# Varying a nanobody against acylphosphatase

The target was acylphosphatase from Bacillota: MMKRVNIEIFGRVQGVGFRYYSTQKANKLNISGWVTNRIDGSVEIDAQGEEKSIEKFIEWTKSGPSYARVDNINIKEKEIKDLENHEFNIR

The starting nanobody, numbered sequentially along its chain, was: QLQLVESGGGLVQAGGSMRLSCAASGFGAGFTVGWHRQAPGKQRELVAKIVETSTYYDDSVKGRFTISRDNTKNTVYLQMNSLKVEDTAVYYCAAERRGPGDWNFYWGQGTQVTVSS

All structures and binding outcomes here were predicted by computation, and none was measured.

1. The first candidate changed the nanobody's Asp102 to Leu and Phe105 to Leu, both in its third binding loop, CDR3. Asp102 had grazed the target's Ile75 and Lys76, while Phe105 had rested against target Lys62 and Ile73, sharing a backbone hydrogen bond with the latter. The result was expected to be a much weaker binder than the start. No reliable bound structure emerged, so neither swap could be singled out.

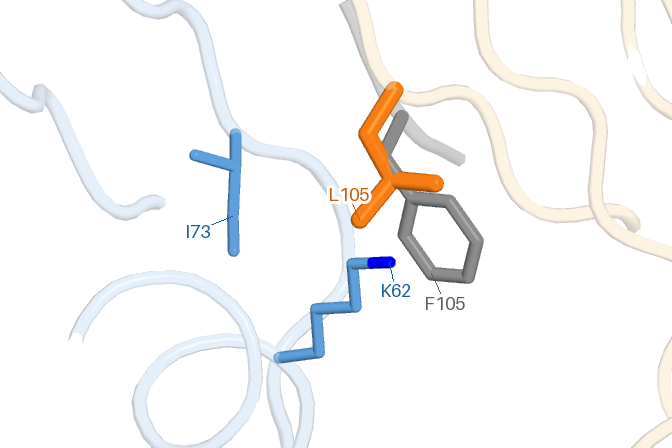
Phe105 to Leu, with the old side chain in gray, the new one in orange and target Lys62 and Ile73 in blue. Here and below, any dashes link polar atoms that lie close in one sampled model; the description keeps to bonds found in a majority of the models.

2. Next came Arg98 to Ser, Asp102 to Ser and Trp103 to Ile, all in CDR3. Arg98 had formed a salt bridge with target Glu55, and Trp103 had covered target Ile58 and Ile75. Binding was expected to be far weaker. Ser102 leaned on target Lys76 and Ile103 kept a backbone bond and contact with Ile75, but the Glu55 and Ile58 contacts vanished. Either loss may have mattered.

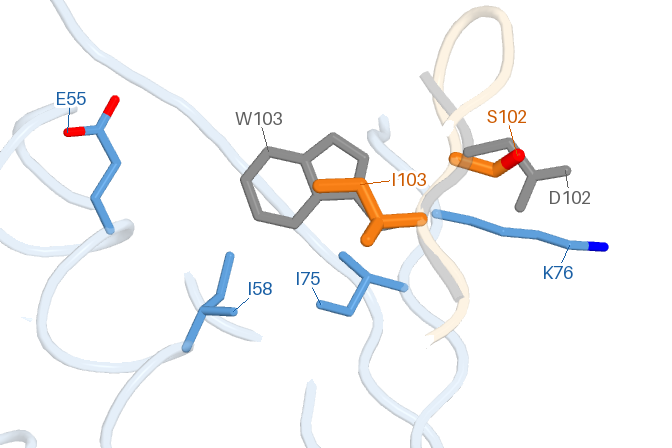
Trp103 to Ile and Asp102 to Ser, with target Glu55, Ile58, Ile75 and Lys76.

3. Asp102 to Trp and Phe105 to Arg replaced the lightly engaged aspartate and the ring lying on target Lys62 and Ile73. This candidate was expected to be a much weaker binder, and it could not be placed with confidence. A positive arginine near Lys62 may have been repelled.

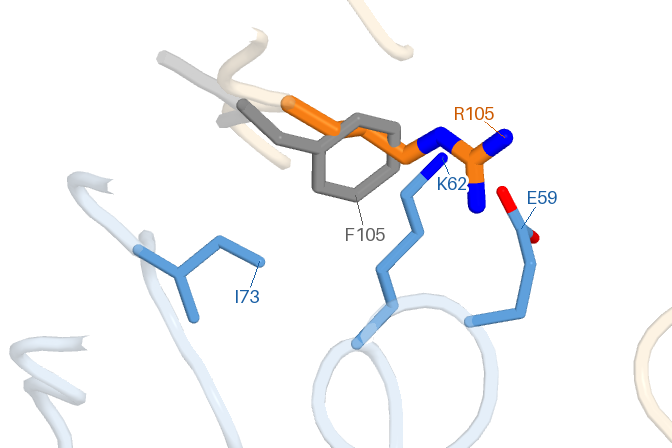
Phe105 to Arg, laid onto the earlier design's pose, with target Glu59, Lys62 and Ile73.

4. Asp102 to Thr was paired with Asn104 to Gln, replacing an asparagine that had hydrogen-bonded to target Asn74. The candidate was expected to be a stronger binder and became the working design. The contacts did not explain why: Thr102 only brushed target Ile75 and Lys76, and Gln104 lost the hydrogen bond. Threonine's preference for an extended backbone may have suited a loop running alongside a target strand.

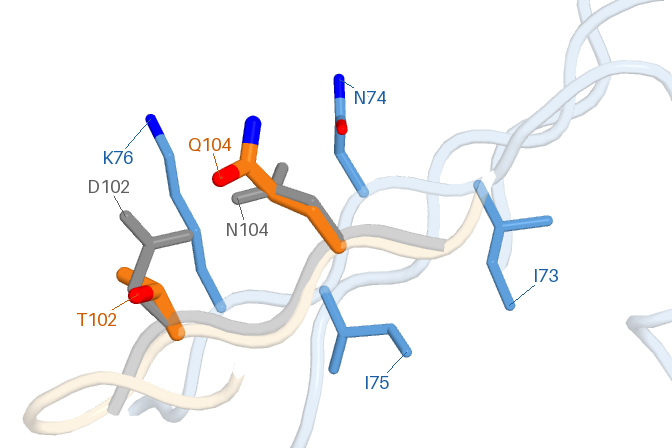
Asn104 to Gln and Asp102 to Thr, along target Ile73, Asn74, Ile75 and Lys76.

5. This candidate combined Gly101 to Leu, Phe105 to Tyr and Tyr106 to Phe. On the target, Gly101 had bonded to the backbone of Glu77, Phe105 had touched Lys62 and Ile73, and Tyr106 had touched Asn72. It was expected to bind far more weakly than the working design. Those contacts all survived, and Tyr105 also reached target Ile75, leaving the drop unexplained.

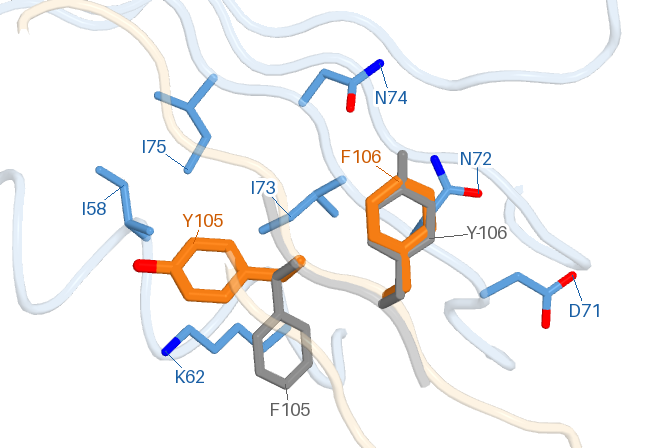
Phe105 to Tyr and Tyr106 to Phe, near target Lys62, Asn72, Ile73 and Ile75.

6. Gly101 to Ser, Thr102 to Val and Trp103 to Pro altered the stretch that paired with the backbone of target Glu77 and Ile75. A much weaker binder was expected, with no dependable bound structure. Proline lacks a backbone amide hydrogen, so it plausibly disrupted the pairing with Ile75.

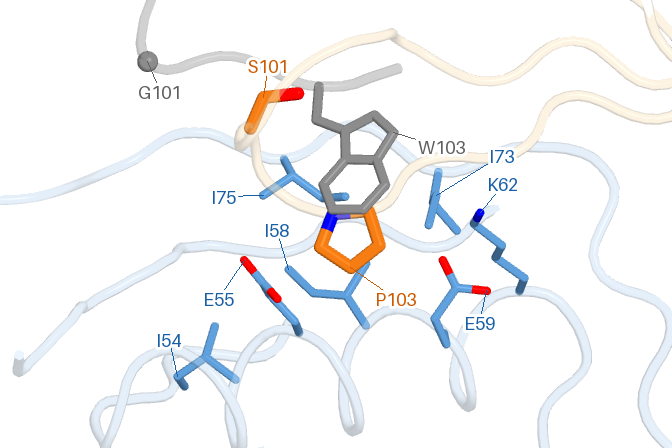
Trp103 to Pro and Gly101 to Ser, laid onto the earlier pose, near target Ile58, Lys62 and Ile75.

7. Trp103 to Arg and Tyr106 to Pro replaced the rings lying on target Ile58 and Ile75 and on target Asn72, respectively. Expected binding fell sharply, and the nanobody's placement was uncertain. Likely causes included a charge facing greasy isoleucines and a proline distorting the extended loop.

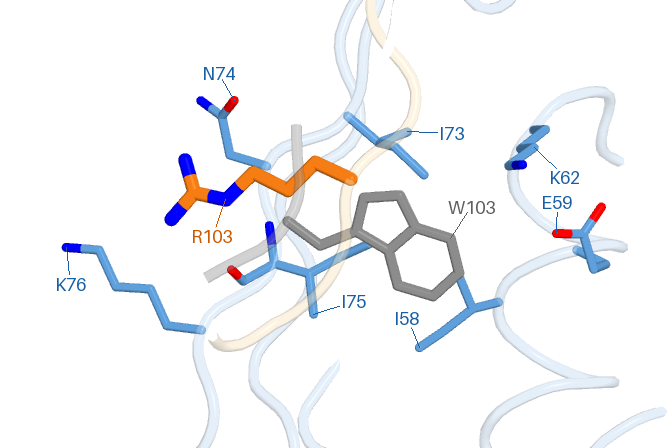
Trp103 to Arg, laid onto the earlier pose, near target Ile58, Lys62 and Ile75.

8. Thr102 to Trp accompanied Phe105 to Met, at the contact with target Lys62 and Ile73. The pair was expected to make a far weaker binder. Met105 kept the same partners and Trp102 hardly met the target, but the nanobody's framework residue Trp107 traded its hydrogen bond to the Lys62 backbone for simple contact. Flexible methionine may have supported this corner less well than a ring.

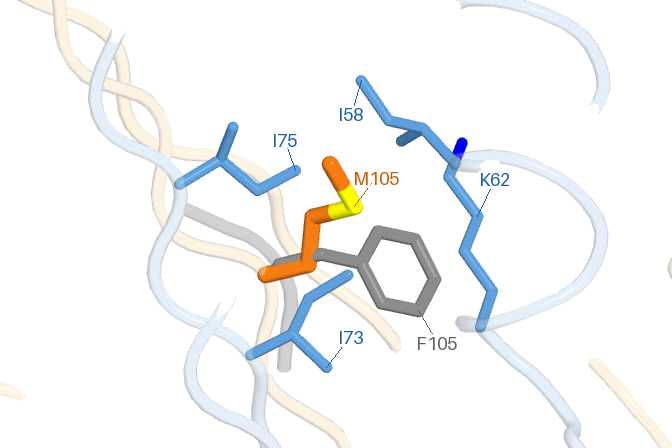
Phe105 to Met, with target Ile58, Lys62, Ile73 and Ile75.

9. The swaps here were Trp103 to Tyr and Gln104 to Asn. Trp103 had lain on target Ile58 and Ile75, while Gln104 had skimmed target Ile73 and Asn74. A stronger binder was expected, and both swaps joined Thr102 in the working design. Tyr103 left Ile58 but held on to Ile75 and hydrogen-bonded to target Lys62, and Asn104 regained its bond to Asn74. Either polar contact could have helped.

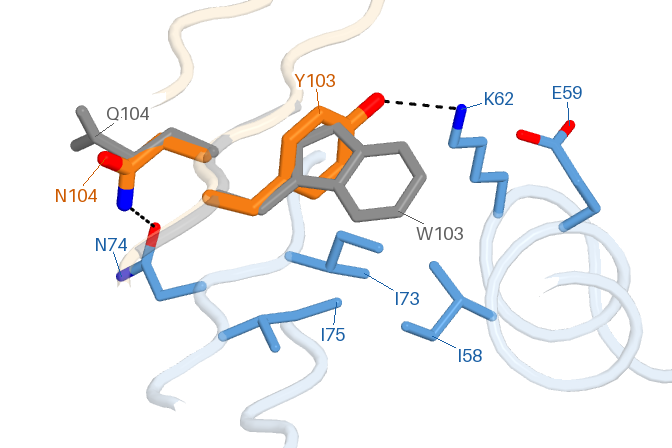
Trp103 to Tyr and Gln104 to Asn, near target Ile58, Lys62, Asn74 and Ile75.

10. Glu96 to Gln, Tyr103 to Trp and Asn104 to Thr came together in CDR3. Glu96 had just reached target Lys62, and the other two had hydrogen-bonded to target Lys62 and Asn74. This was expected to be a much weaker binder. Both side-chain hydrogen bonds disappeared and the nanobody shifted, which may have outweighed Trp103's renewed contact with target Ile58.

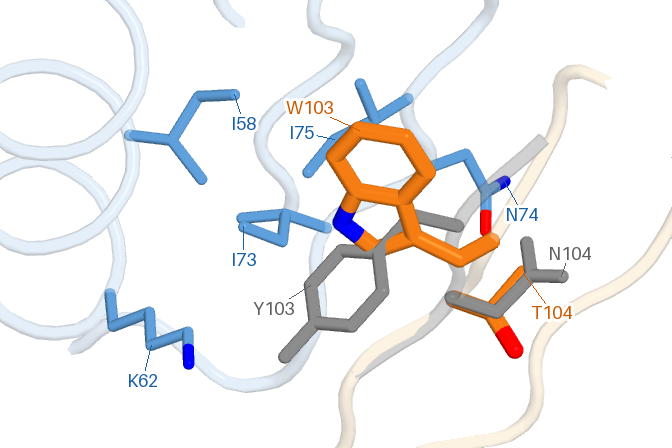
Tyr103 to Trp and Asn104 to Thr, near target Ile58, Lys62, Asn74 and Ile75.

11. Thr102 to Pro and Tyr103 to Phe changed a residue grazing target Ile75 and Lys76 and its neighbor, which bonded to target Lys62. Far weaker binding was expected, and no convincing complex was predicted. Proline may have bent the loop, and phenylalanine lacks tyrosine's hydrogen-bonding hydroxyl.

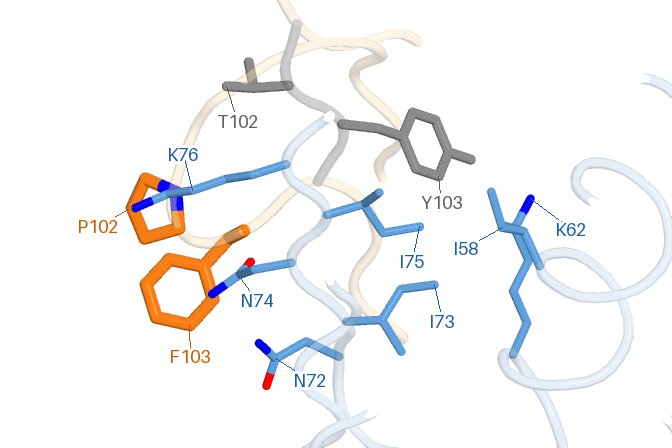
Tyr103 to Phe and Thr102 to Pro, laid onto the earlier pose, near target Lys62, Ile75 and Lys76.

12. Gly28 to Ile in CDR1 and Val51 to Ser in CDR2 came with Tyr103 to Ile. Only Tyr103 had steadily touched the target, at Lys62 and Ile75. The candidate was expected to be a stronger binder, and all three swaps were carried forward. Ile103 kept the backbone bond and contact with Ile75, while Ile28 and Ser51 made no lasting contact. The nanobody's Arg98 regained its salt bridge with target Glu55, although its Glu96 approached the like-charged target Glu59 and its Phe105 ring left target Ile73. The bridge may have helped, as might indirect effects of the other loops. Ile103 was evidently tolerable here, despite its part in candidate 2.

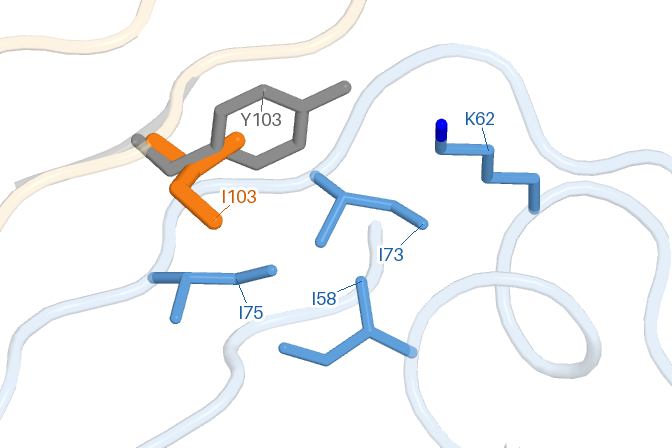
Tyr103 to Ile, with target Ile58, Lys62, Ile73 and Ile75.

13. Pro100 to Ser and Thr102 to Ser changed one CDR3 residue with no regular target contact and one that brushed target Ile75 and Lys76. Binding was expected to be about the same, so the working design stood. The serines were no more engaged, though the nanobody's Phe105 settled back against target Ile73. These positions seemed to tolerate small polar side chains.

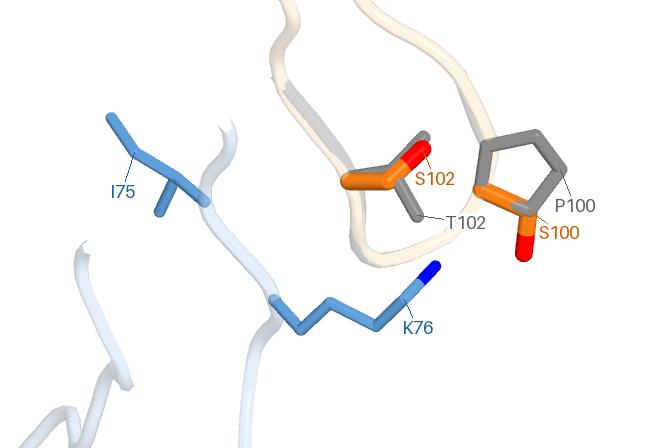
Thr102 to Ser and Pro100 to Ser, with target Ile75 and Lys76.

14. Arg98 to Gly and Phe105 to Trp replaced the partner of target Glu55 and the ring on target Lys62. The outcome was expected to be a much weaker binder, with no trustworthy placement. Glycine could not form the salt bridge, and tryptophan may have been too bulky.

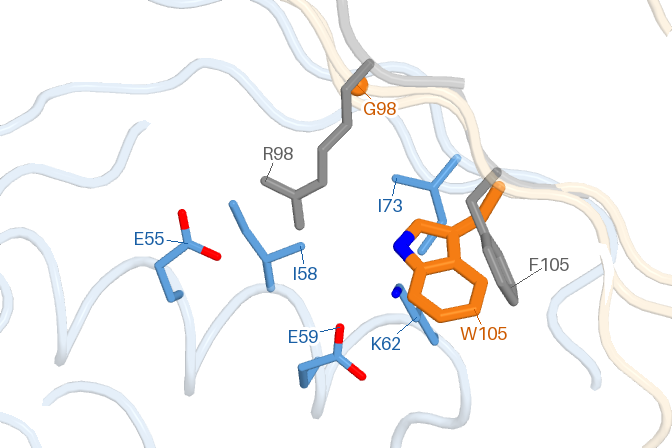
Phe105 to Trp and Arg98 to Gly, laid onto the earlier pose, near target Glu55, Lys62 and Ile73.

15. Arg98 to Lys and Phe105 to Leu revisited the same contacts with target Glu55 and Lys62. Binding was expected to weaken greatly. The nanobody moved: Leu105 bonded to the backbone of target Asp71 instead of Ile73, Lys98 sat near the positive Lys62, and the backbone bonds to target Ile75 and Glu77 broke. The loop seemed to have slipped along the strand, and new bonds from framework Gln43 to target Tyr21 and Ser66 apparently did not compensate.

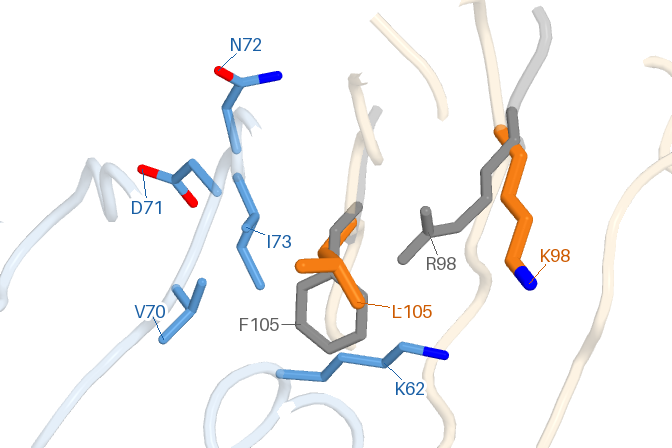
Phe105 to Leu and Arg98 to Lys, with the old binder laid onto the new pose, near target Lys62, Asp71 and Ile73.

16. Glu96 to Arg was tried with Thr102 to Ile. Glu96 had formed a salt bridge with target Lys62 while lying near target Glu59, and Thr102 had made only glancing contact. A far weaker binder was expected. Ile102 rested on target Lys76, but Arg96 put a positive charge beside Lys62, and the nanobody's Arg98 lost its bridge to target Glu55. Disrupted charge pairing was the likely cause.

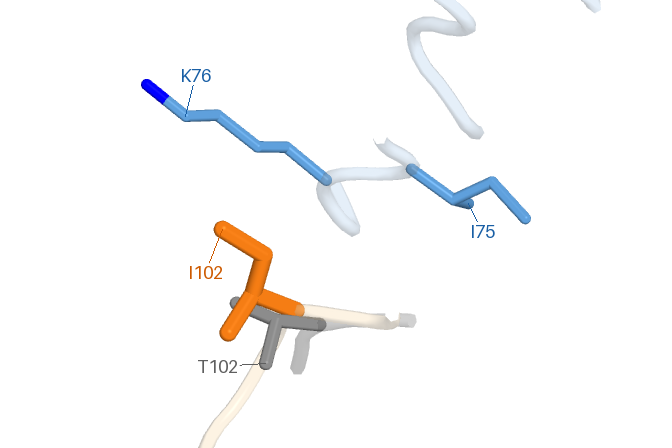
Thr102 to Ile, with target Ile75 and Lys76.

17. Arg98 to Tyr and Gly101 to Ser changed the residues bonded to target Glu55 and Glu77. This candidate was expected to bind much more weakly. Ser101 preserved the backbone bond, whereas Tyr98 found no steady partner. That pointed to the missing salt bridge, although losing glycine's flexibility may also have hurt.

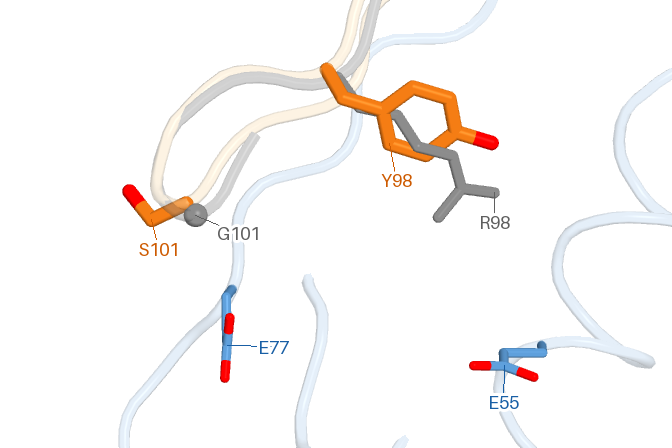
Gly101 to Ser and Arg98 to Tyr, with target Glu55 and Glu77.

18. Gly101 to Val, Ile103 to Pro and Phe105 to Tyr replaced residues paired with the backbone of target Glu77, Ile75 and Ile73. The expectation was a much weaker binder, and its position on the target was unresolved. Proline may again have interrupted the pairing, though its effect was not isolated.

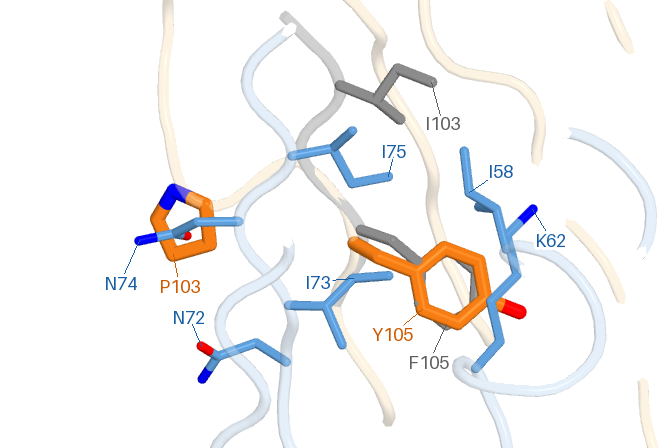
Phe105 to Tyr and Ile103 to Pro, laid onto the earlier pose, near target Lys62, Ile73 and Ile75.

The best design overall was candidate 12, expected to be a far stronger binder than the start. Its net swaps were Gly28 to Ile, Val51 to Ser, Asp102 to Thr and Trp103 to Ile.

Its sequence was: QLQLVESGGGLVQAGGSMRLSCAASGFIAGFTVGWHRQAPGKQRELVAKISETSTYYDDSVKGRFTISRDNTKNTVYLQMNSLKVEDTAVYYCAAERRGPGTINFYWGQGTQVTVSS

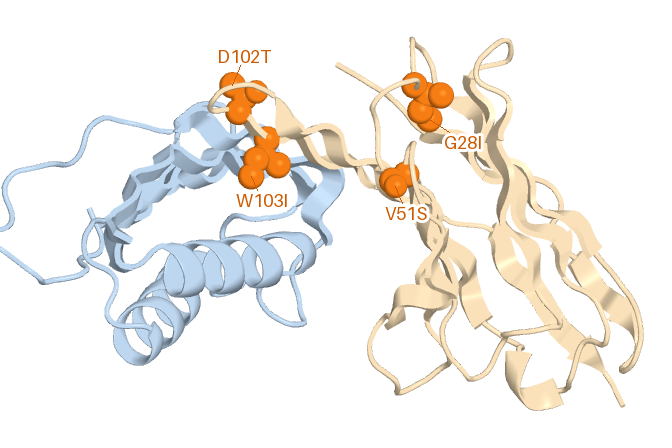
The final complex, with the target in pale blue, the nanobody in pale orange and side chains that differ from the start as orange spheres.

The predictions favored an extended CDR3 lying along the target's strand, with the nanobody's Gly101, Ile103, Phe105 and adjoining Trp107 bonded backbone to backbone with target Glu77, Ile75, Ile73 and Asp71. Along that strand, the nanobody's Asn104 bonded to Asn74, its Gln1 and Tyr106 met Asn72, and its Trp107 rested on Val70. Facing the target's helix, they favored opposite charges: Glu96 for target Lys62 and Arg98 for target Glu55.

On the nanobody, the preferred side chains were phenylalanine at 105, isoleucine or tyrosine at 103 to cover target Ile75, and a small polar threonine or serine at 102. Every candidate that replaced Glu96, Arg98, Gly101 or Phe105 was predicted to bind far more weakly, though each also carried other swaps. With the same caveat, the predictions argued against proline at 102, 103 or 106, and against arginine at 96, 103 or 105, near the target's Lys62.